Q: The target is a DUF4468 domain-containing protein from Acinetobacter, and the binder is a 66-residue minibinder. Structures and outcomes here are all computed, not measured, so experiments could show different binding effects.

Target sequence: MNKQYILLISLLLAPTVNANLPRTKPLFAQMKNNQLCIFIQDDKASLGYENRAYVYTTNLDELSSRSDDYEKIYYNIEIPKGFKNCISIPLDHIERNKPHDIFIELDKTYSFRICISDKNQIYRVDQSQKCSNELYEVKEQKAQSLLDRIFAKIKEILARLFG

Starting binder sequence: DPPLTPEEEKEFRRLYREAMRRLMNGDFRADAATRARLADLVERGRDNPRIRSAYEALKARLAELQ

Co-folded model of the target and the binder:
């Protein structure tokens, strides 16, 4: 058996030992001009090998041919870190009301699972890999958490002055 | 070994995405045909920068299980 064949088989089999699902870092999205605008919130992110970002979607429906899935390699781009600086995926690549994984692969892997409705609203996917009724809302976890803490302190100070 | 054709490189990326899908769904076991084909493409394309980049990404994903 070829040495690389053995290595590749070992790589594919190694995650089964004591393995839980590998953790990806959070990916975020908003709808922008009828396209899915995706970005990350990781200040330490850097582009991957050859300064690339590999972006792709995967239709999780077992009956999907996946022929419409998005796949693109971007080179030497500014890392998408917000609504104004995002990567846009045309909705032609995302079958409505079906769960999809969305990936940006940089030096690390960023992903999340969503569905898009007939009205172009983004919904969360449940633990059974089905579209849920929960509307997805973007929260910049790092910035939002910090702002929440700052506002809570401001509210506390105001309550002391006027309470 | 001849270099991979553009069609074979596209096939490799498709198999890579399928492997990632299975990994993310807790189904680590690609079928034997998929594993054999992926291994052949990696072996024949080991000097191709795009194949090496995908191979390094798979290694990085597996390393995150530690």
């Amino acid at each position: 058996m070829n040495k690389q064949y053995i290595l590749l088989i070992s790589l594919l089999l190694a995650p089964t030992v004591n393995a839980n699902l590998p953790r990806t870092k959070p990916l975020f999205a908003q709808m922008k001009n009828n396209q899915l605008c995706i970005f990350i919130q990781d200040d330490k992110a850097s582009l991957g090998y050859e300064n690339r970002a590999y972006v792709y979607t995967t239709n999780l429906d077992e009956l999907s041919s996946r022929s419409d899935d998005y796949e693109k390699i971007y080179y030497n781009i500014e890392i998408p870190k917000g609504f104004k600086n995002c990567i846009s995926i045309p909705l032609d690549h995302i079958e409505r009301n079906k769960p999809h994984d969305i990936f940006i692969e940089l030096d690390k892997t960023y992903s999340f699972r969503i569905c898009i409705s007939d009205k172009n609203q983004i919904y969360r996917v449940d633990q059974s890999q089905k579209c849920s009724n929960e509307l997805y809302e973007v929260k910049e976890q790092k910035a939002q958490s910090l702002l929440d803490r700052i506002f809570a302190k401001i509210k506390e100070i105001l309550a002391r002055l006027f309470g | 070994d001849p270099p991979l054709t553009p069609e074979e490189e596209k096939e490799f990326r498709r198999l890579y995405r399928e492997a990632m899908r299975r990994l993310m769904n807790g189904d680590f076991r690609a079928d034997a045909a998929t594993r054999a084909r992926l291994a052949d493409l990696v072996e024949r394309g080991r000097d191709n920068p795009r194949i090496r980049s995908a191979y390094e990404a798979l290694k990085a994903r597996l390393a995150e299980l530690q």

Q: Start with P49K, on the binder's helix 3. Would you expect it to destabilise the binder–target complex?

A: No, predicted stability stays about the same, so the starting design remains the best design so far. Pro49 rests against the target's Glu50. Lys49 lies against the target's Tyr49 instead, and the binder's Arg17 also picks up contact with Tyr54. One modest surface contact replaces another, which probably explains the small effect.

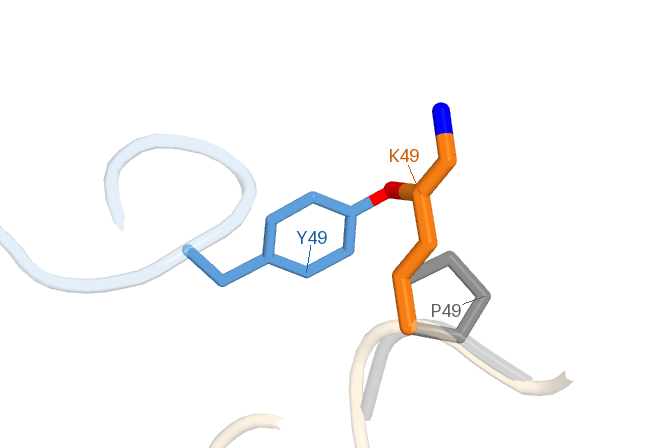
P49K, with the old side chain in gray, the new one in orange and the target's Tyr49 in blue. Dashes in these pictures mark polar contacts in a single prediction; some don't hold up in repeat predictions, and the text doesn't count them.

Q: Next is M24F, on helix 1. Is it affinity-enhancing, affinity-reducing or neutral?

A: Affinity-reducing, by prediction, so Met24 stays. Met24 nestles against the target's Pro22, Thr24 and Phe103, while its backbone hydrogen-bonds to Arg113. The model can't place the Phe24 variant reliably, so its new contacts are unknown. Phenylalanine is also greasy, so the trouble may lie in its bulkier, stiffer ring.

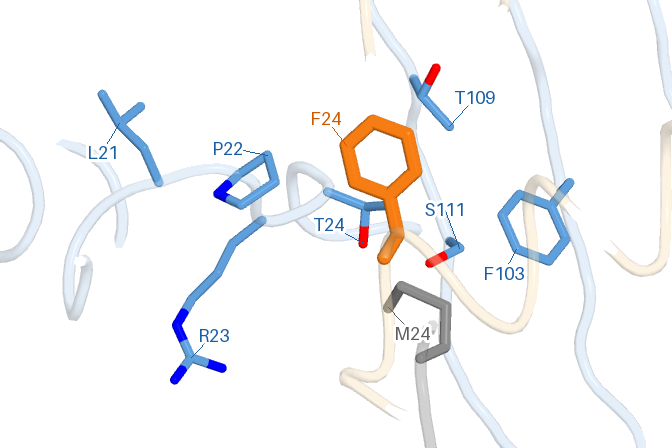
M24F beside the target's Pro22, Thr24 and Phe103.

Q: I only have budget for variants that improve binding. Does A57R, on helix 3, qualify?

A: It qualifies; binding is predicted to go up by a large margin, and A57R becomes the best design so far. Ala57 hardly reaches the target's Glu105. Arg57 lies along Glu105 and forms a salt bridge with it, and its side chain hydrogen-bonds to Thr109 and to the backbone of Leu106. Elsewhere, the binder's Arg21 now touches Arg66. The likely gain is a long, positive side chain meeting a negative one.

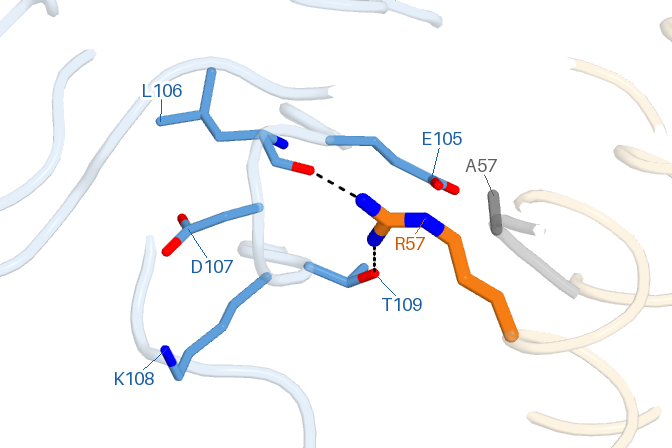
A57R reaching towards the target's Glu105, Leu106 and Thr109.

Q: On that background, take R13W on helix 1. Does it destabilise the complex?

A: Yes, the complex is predicted to be much less stable, so Arg13 is kept. Arg13 packs against the target's Tyr54 and Ile73 and forms a salt bridge with Glu71. The Trp13 variant has no dependable modelled position. Tryptophan could offer greasy contact but carries no charge to pair with Glu71, which is a plausible reason for the drop.

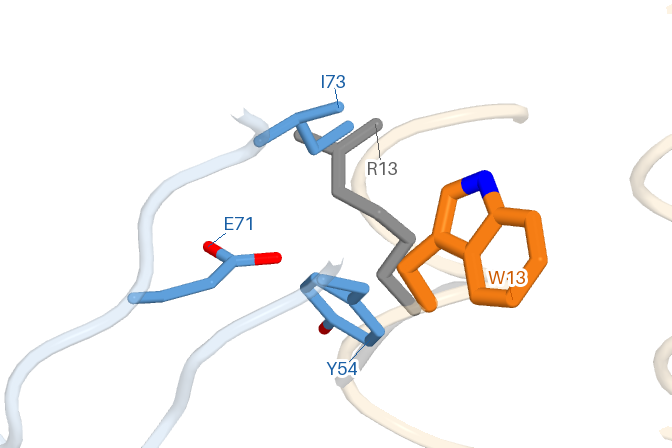
R13W near the target's Tyr54, Glu71 and Ile73.

Q: How would you classify R57D, which changes the arginine now at position 57?

A: Affinity-reducing, and strongly so in the predictions; Arg57 stays. The salt bridge with the target's Glu105 goes, as do the hydrogen bonds to Thr109 and the Leu106 backbone. Asp57 finds no lasting contact of its own, and the binder's Glu64 also loses touch with Pro22. Aspartate is short and negative, so it probably repels Glu105.

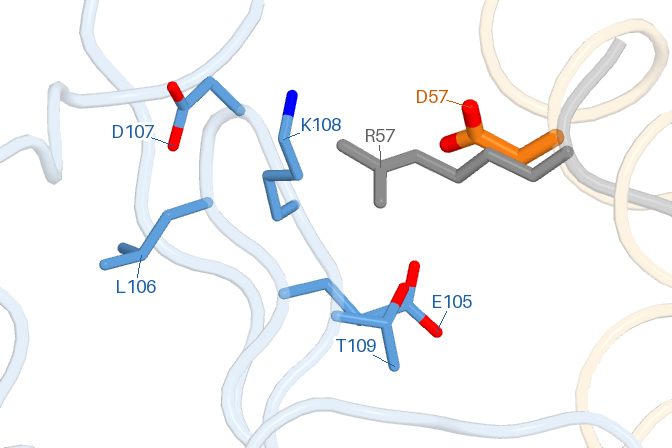
R57D facing the target's Glu105, Leu106 and Thr109.

Q: Does N25H, on helix 1, earn a place in a budget reserved for better binders?

A: It doesn't; binding is predicted to go down sharply, and Asn25 remains. The contacts don't explain why. Asn25 hydrogen-bonds to the target's Arg113 and Gln129. His25 keeps both bonds and adds packing on Leu60 and Gln129. The only listed loss is distant: the binder's Arg61 no longer touches Pro22, which seems too little for so large a fall.

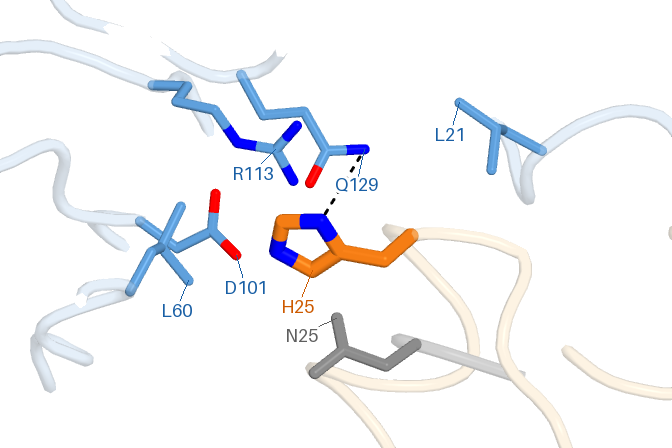
N25H with the target's Leu60, Arg113 and Gln129.

Q: Back to position 13 with R13E. Would you expect a less stable complex?

A: Yes, much less stable, according to the model, so Arg13 holds its place. Arginine there pairs with the target's Glu71 and lies against Tyr54 and Ile73. No trustworthy placement emerges for Glu13. Its negative charge would face another negative charge at Glu71, so repulsion is the likely problem.

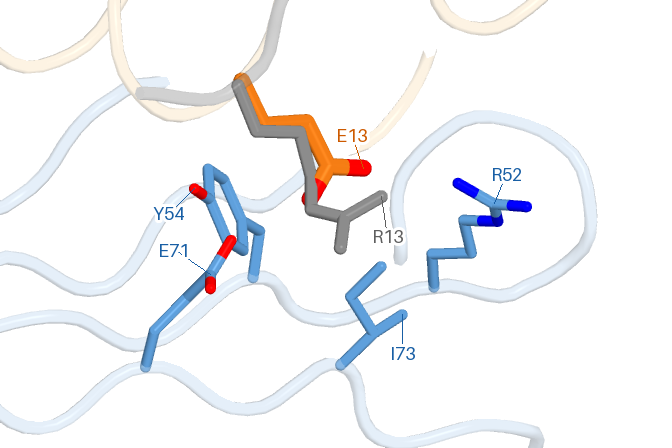
R13E near the target's Tyr54, Glu71 and Ile73.

Q: Now R21F, also on helix 1. Enhancing, reducing or neutral?

A: Affinity-reducing, with a large predicted loss; Arg21 stays. Arg21 packs against the target's Thr58, Leu60 and Arg66, even though Arg66 carries the same charge. Phe21 would remove that clash of charges, yet the variant fares far worse and has no confident modelled position. The contacts therefore leave the cause open.

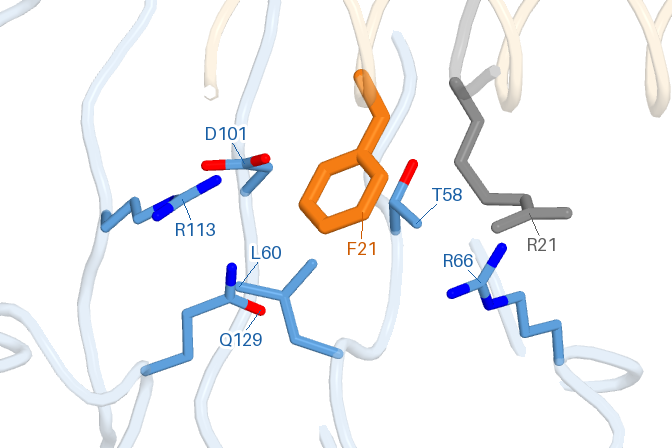
R21F beside the target's Thr58, Leu60 and Arg66.

Q: Does Q66W, at the binder's last residue, qualify as an improvement?

A: It doesn't; binding is predicted to go down, and Gln66 is retained. Neither Gln66 nor Trp66 makes a steady contact with the target. The one recorded change is nearby, where the binder's Glu64 loses its contact with Pro22. That may contribute, but it is thin evidence for a cause.

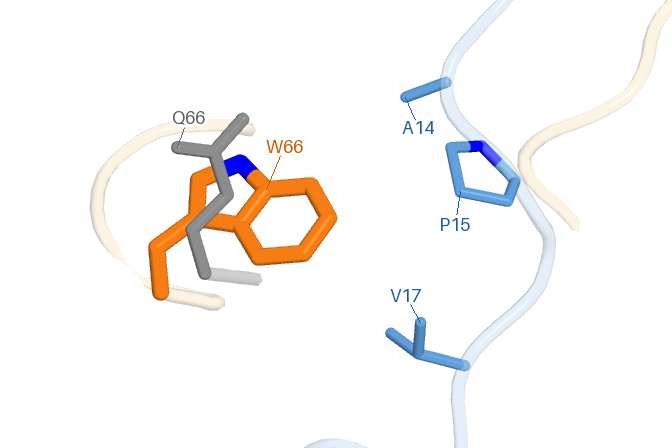
Q66W, drawn with the target's Ala14, Pro15 and Val17.

Q: Consider R57H, another change to the arginine on helix 3. Does it destabilise the complex?

A: Yes, the complex is predicted to be less stable, so Arg57 stays. His57 keeps the hydrogen bond to the target's Thr109 but loses the salt bridge and packing with Glu105, along with the bond to the Leu106 backbone. Meanwhile the binder's Arg13 trades contact with Ile73 for contact with Glu71. Histidine is shorter and usually less positively charged than arginine, so it probably serves Glu105 less well.

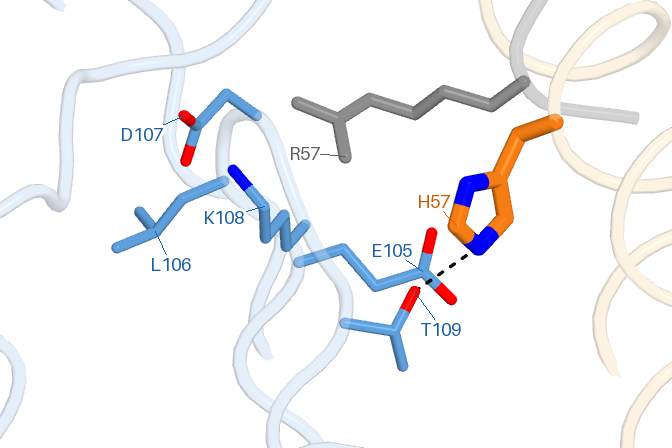
R57H with the target's Glu105, Leu106 and Thr109.

Q: Which class fits R17M, on helix 1?

A: Affinity-reducing, by a large predicted margin; Arg17 is kept. Arg17 forms a salt bridge with the target's Glu71, hydrogen-bonds to Tyr54 and packs on Tyr56. The model gives no reliable position for Met17. Methionine is long enough to pack but uncharged, so the lost pairing with Glu71 is a reasonable suspect.

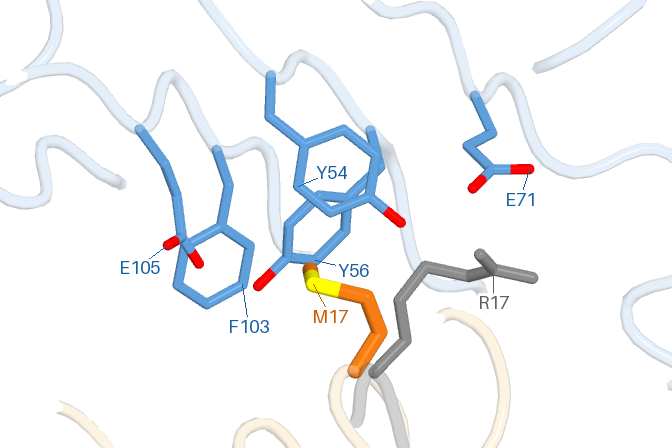
R17M near the target's Tyr54, Tyr56 and Glu71.

Q: L65P falls near the end of helix 3. Is it worth the improvement budget?

A: It isn't; predicted binding goes down, and Leu65 remains. Leu65 packs on the target's Pro22, while Pro65 makes no steady contact. There are gains elsewhere: the binder's Arg61 side chain bonds to the Arg23 backbone, and Gln66 touches Asn20. Against that, Arg57 loses its packing on Glu105. Proline also tends to disturb helices, which may add to the lost greasy contact.

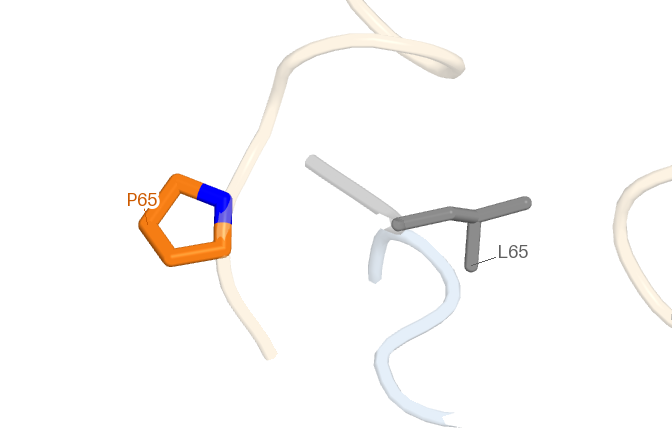
L65P, the old leucine in gray and the new proline in orange, with no target residue close enough to draw.

Q: What about R50D, on helix 3: would it destabilise the complex?

A: Yes, a less stable complex is predicted, so Arg50 stays. Arg50 forms a salt bridge with the target's Glu50, though it sits close to the like-charged Arg52. Asp50 reverses the arrangement, pairing with Arg52 and bonding to the Tyr49 backbone. But Arg57 loses its bond to the Leu106 backbone, and Glu64 loses its bond to the Arg23 backbone. The new salt bridge apparently doesn't repay the loss of the Glu50 pairing and these other contacts.

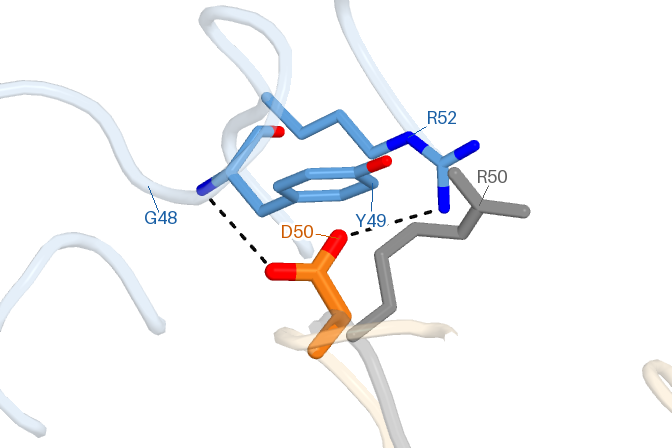
R50D with the target's Tyr49 and Arg52.

Q: Classify R13D, a shorter acidic residue at position 13.

A: Affinity-reducing, and the predicted loss is large; Arg13 stays. The arginine's salt bridge with the target's Glu71 can't be made by an aspartate, and Asp13 has no well-defined modelled placement. Like charges facing each other are the probable fault.

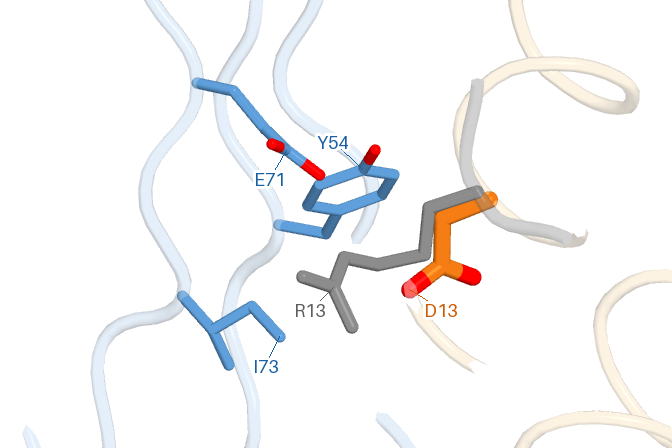
R13D near the target's Tyr54, Glu71 and Ile73.

Q: Would R17E, one helical turn further along helix 1, qualify as a better binder?

A: It doesn't; binding is expected to go down heavily, and Arg17 remains. Arg17 pairs with the target's Glu71, bonds to Tyr54 and packs on Tyr56. Glu17 can't be placed with confidence, and it would bring a negative charge towards Glu71, so repulsion is again the likely reason.

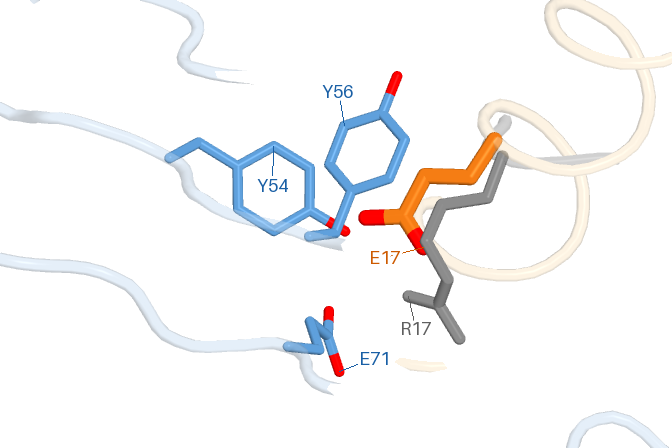
R17E near the target's Tyr54, Tyr56 and Glu71.

Q: M20K puts a charge on helix 1. Does that destabilise the complex?

A: Yes, strongly, in the predictions, so Met20 is kept. Met20 packs on the target's Phe103, a greasy contact with an aromatic ring. Lys20 has no settled position in the model. A charged side chain is probably a poor replacement for methionine against Phe103.

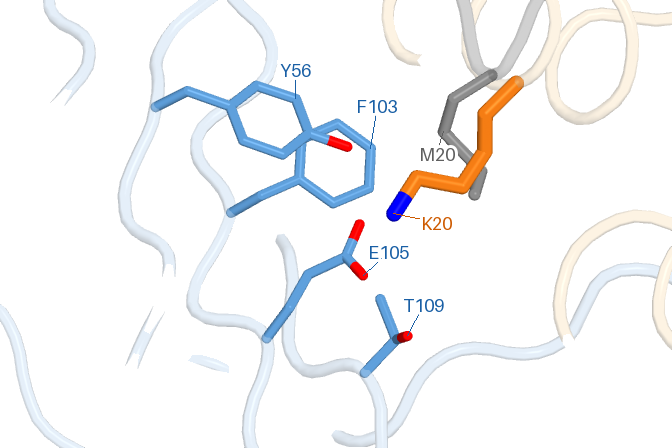
M20K near the target's Phe103 and its neighbours Tyr56, Glu105 and Thr109.

Q: And S53I, on helix 3: enhancing, reducing or neutral?

A: Affinity-enhancing, by prediction, and S53I joins A57R in the best design so far. Ser53 has no steady contact in the current best, whereas Ile53 packs on the target's Tyr49. This comes at a price, since Arg57 loses its packing on Glu105 and its bond to Thr109. The new greasy contact with an aromatic residue seems to outweigh that.

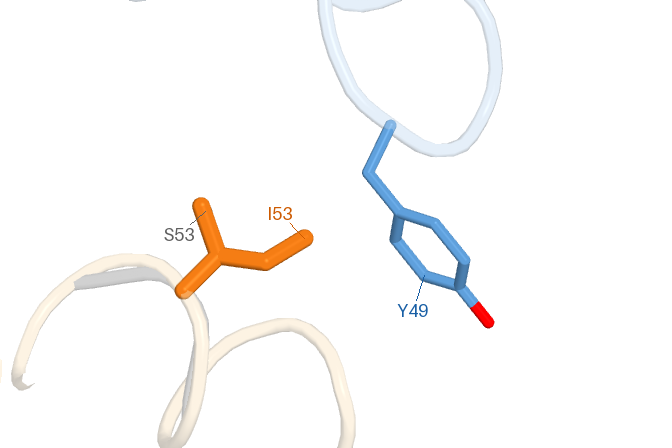
S53I beside the target's Tyr49.

Q: With both changes in place, does R61K on helix 3 qualify for the budget?

A: It doesn't; predicted binding is flat, so Arg61 stays. Arg61 packs on the target's Pro22. Lys61 does the same and adds a side-chain bond to the Arg23 backbone. Both residues are long and positive, which fits the near-equal result; the extra bond brings no visible benefit.

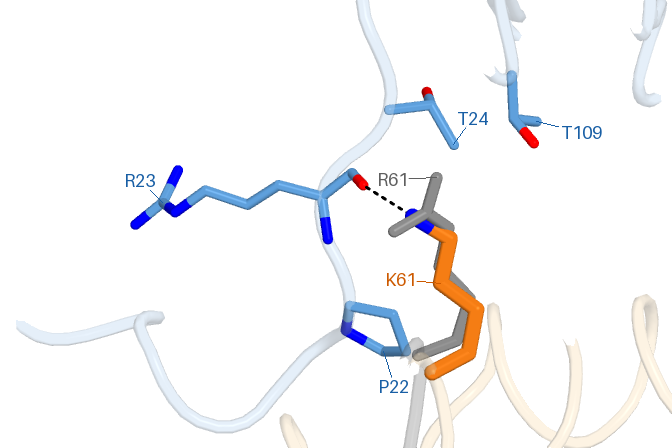
R61K with the target's Pro22 and Arg23.

Q: Take R50K, which keeps the positive charge at position 50. Would you expect it to destabilise the complex?

A: Yes, the complex is predicted to be less stable, and Arg50 stays. Lys50 still packs on the target's Tyr49 and Arg52, but it loses the salt bridge and packing with Glu50 while remaining close to the like charge of Arg52. The binder's Arg21 also loses contact with Arg66. Losing the Glu50 pairing is the likeliest reason.

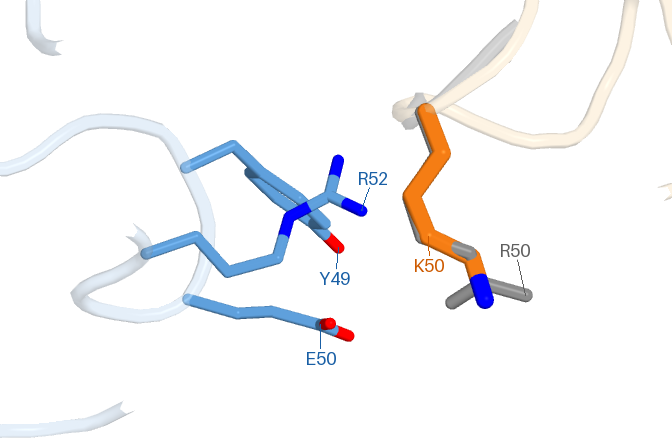
R50K with the target's Tyr49, Glu50 and Arg52.

Q: Which design comes out on top, and how does it differ from the start?

A: The best design is the start plus A57R and S53I, and it is predicted to bind far better than the start.

Final binder sequence: DPPLTPEEEKEFRRLYREAMRRLMNGDFRADAATRARLADLVERGRDNPRIRIAYERLKARLAELQ

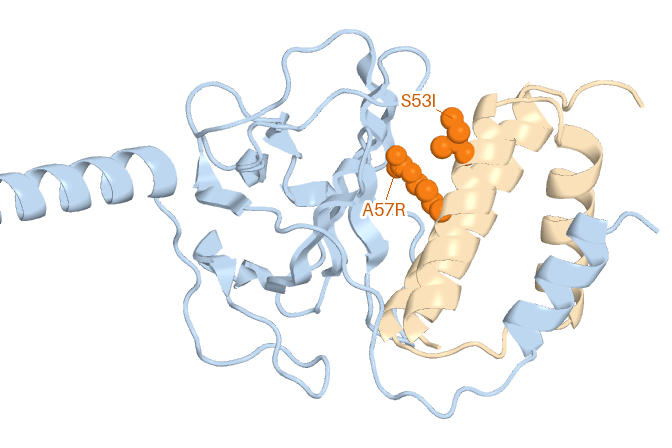
The whole final complex, target in pale blue and binder in pale orange, with the changed side chains as orange spheres.

Q: So what does this target want from a binder?

A: The predictions favor positive charge opposite its acidic residues. Arg13 and Arg17 both pair with the target's Glu71, and every replacement tried at either position loses heavily, whether acidic or uncharged. Arg57 answers Glu105: alanine, histidine and aspartate all rank below it. Arg50 pairs with Glu50, and even lysine falls short there.

Between the charges, greasy side chains suit greasy or aromatic surfaces: Met20 on Phe103, Ile53 on Tyr49, and Leu65 near Pro22. Met24 and Asn25 are best left alone, though only one substitution was tried at each and the reasons are uncertain. Arg21 also looks important, for reasons the contacts don't settle. Positions 49 and 61 seem more forgiving, at least towards lysine.

Avoid acidic residues at 13, 17, 50 and 57, a charge at 20, and proline at 65. Don't judge by contact gains alone, either: N25H adds contacts and is still predicted to bind far worse.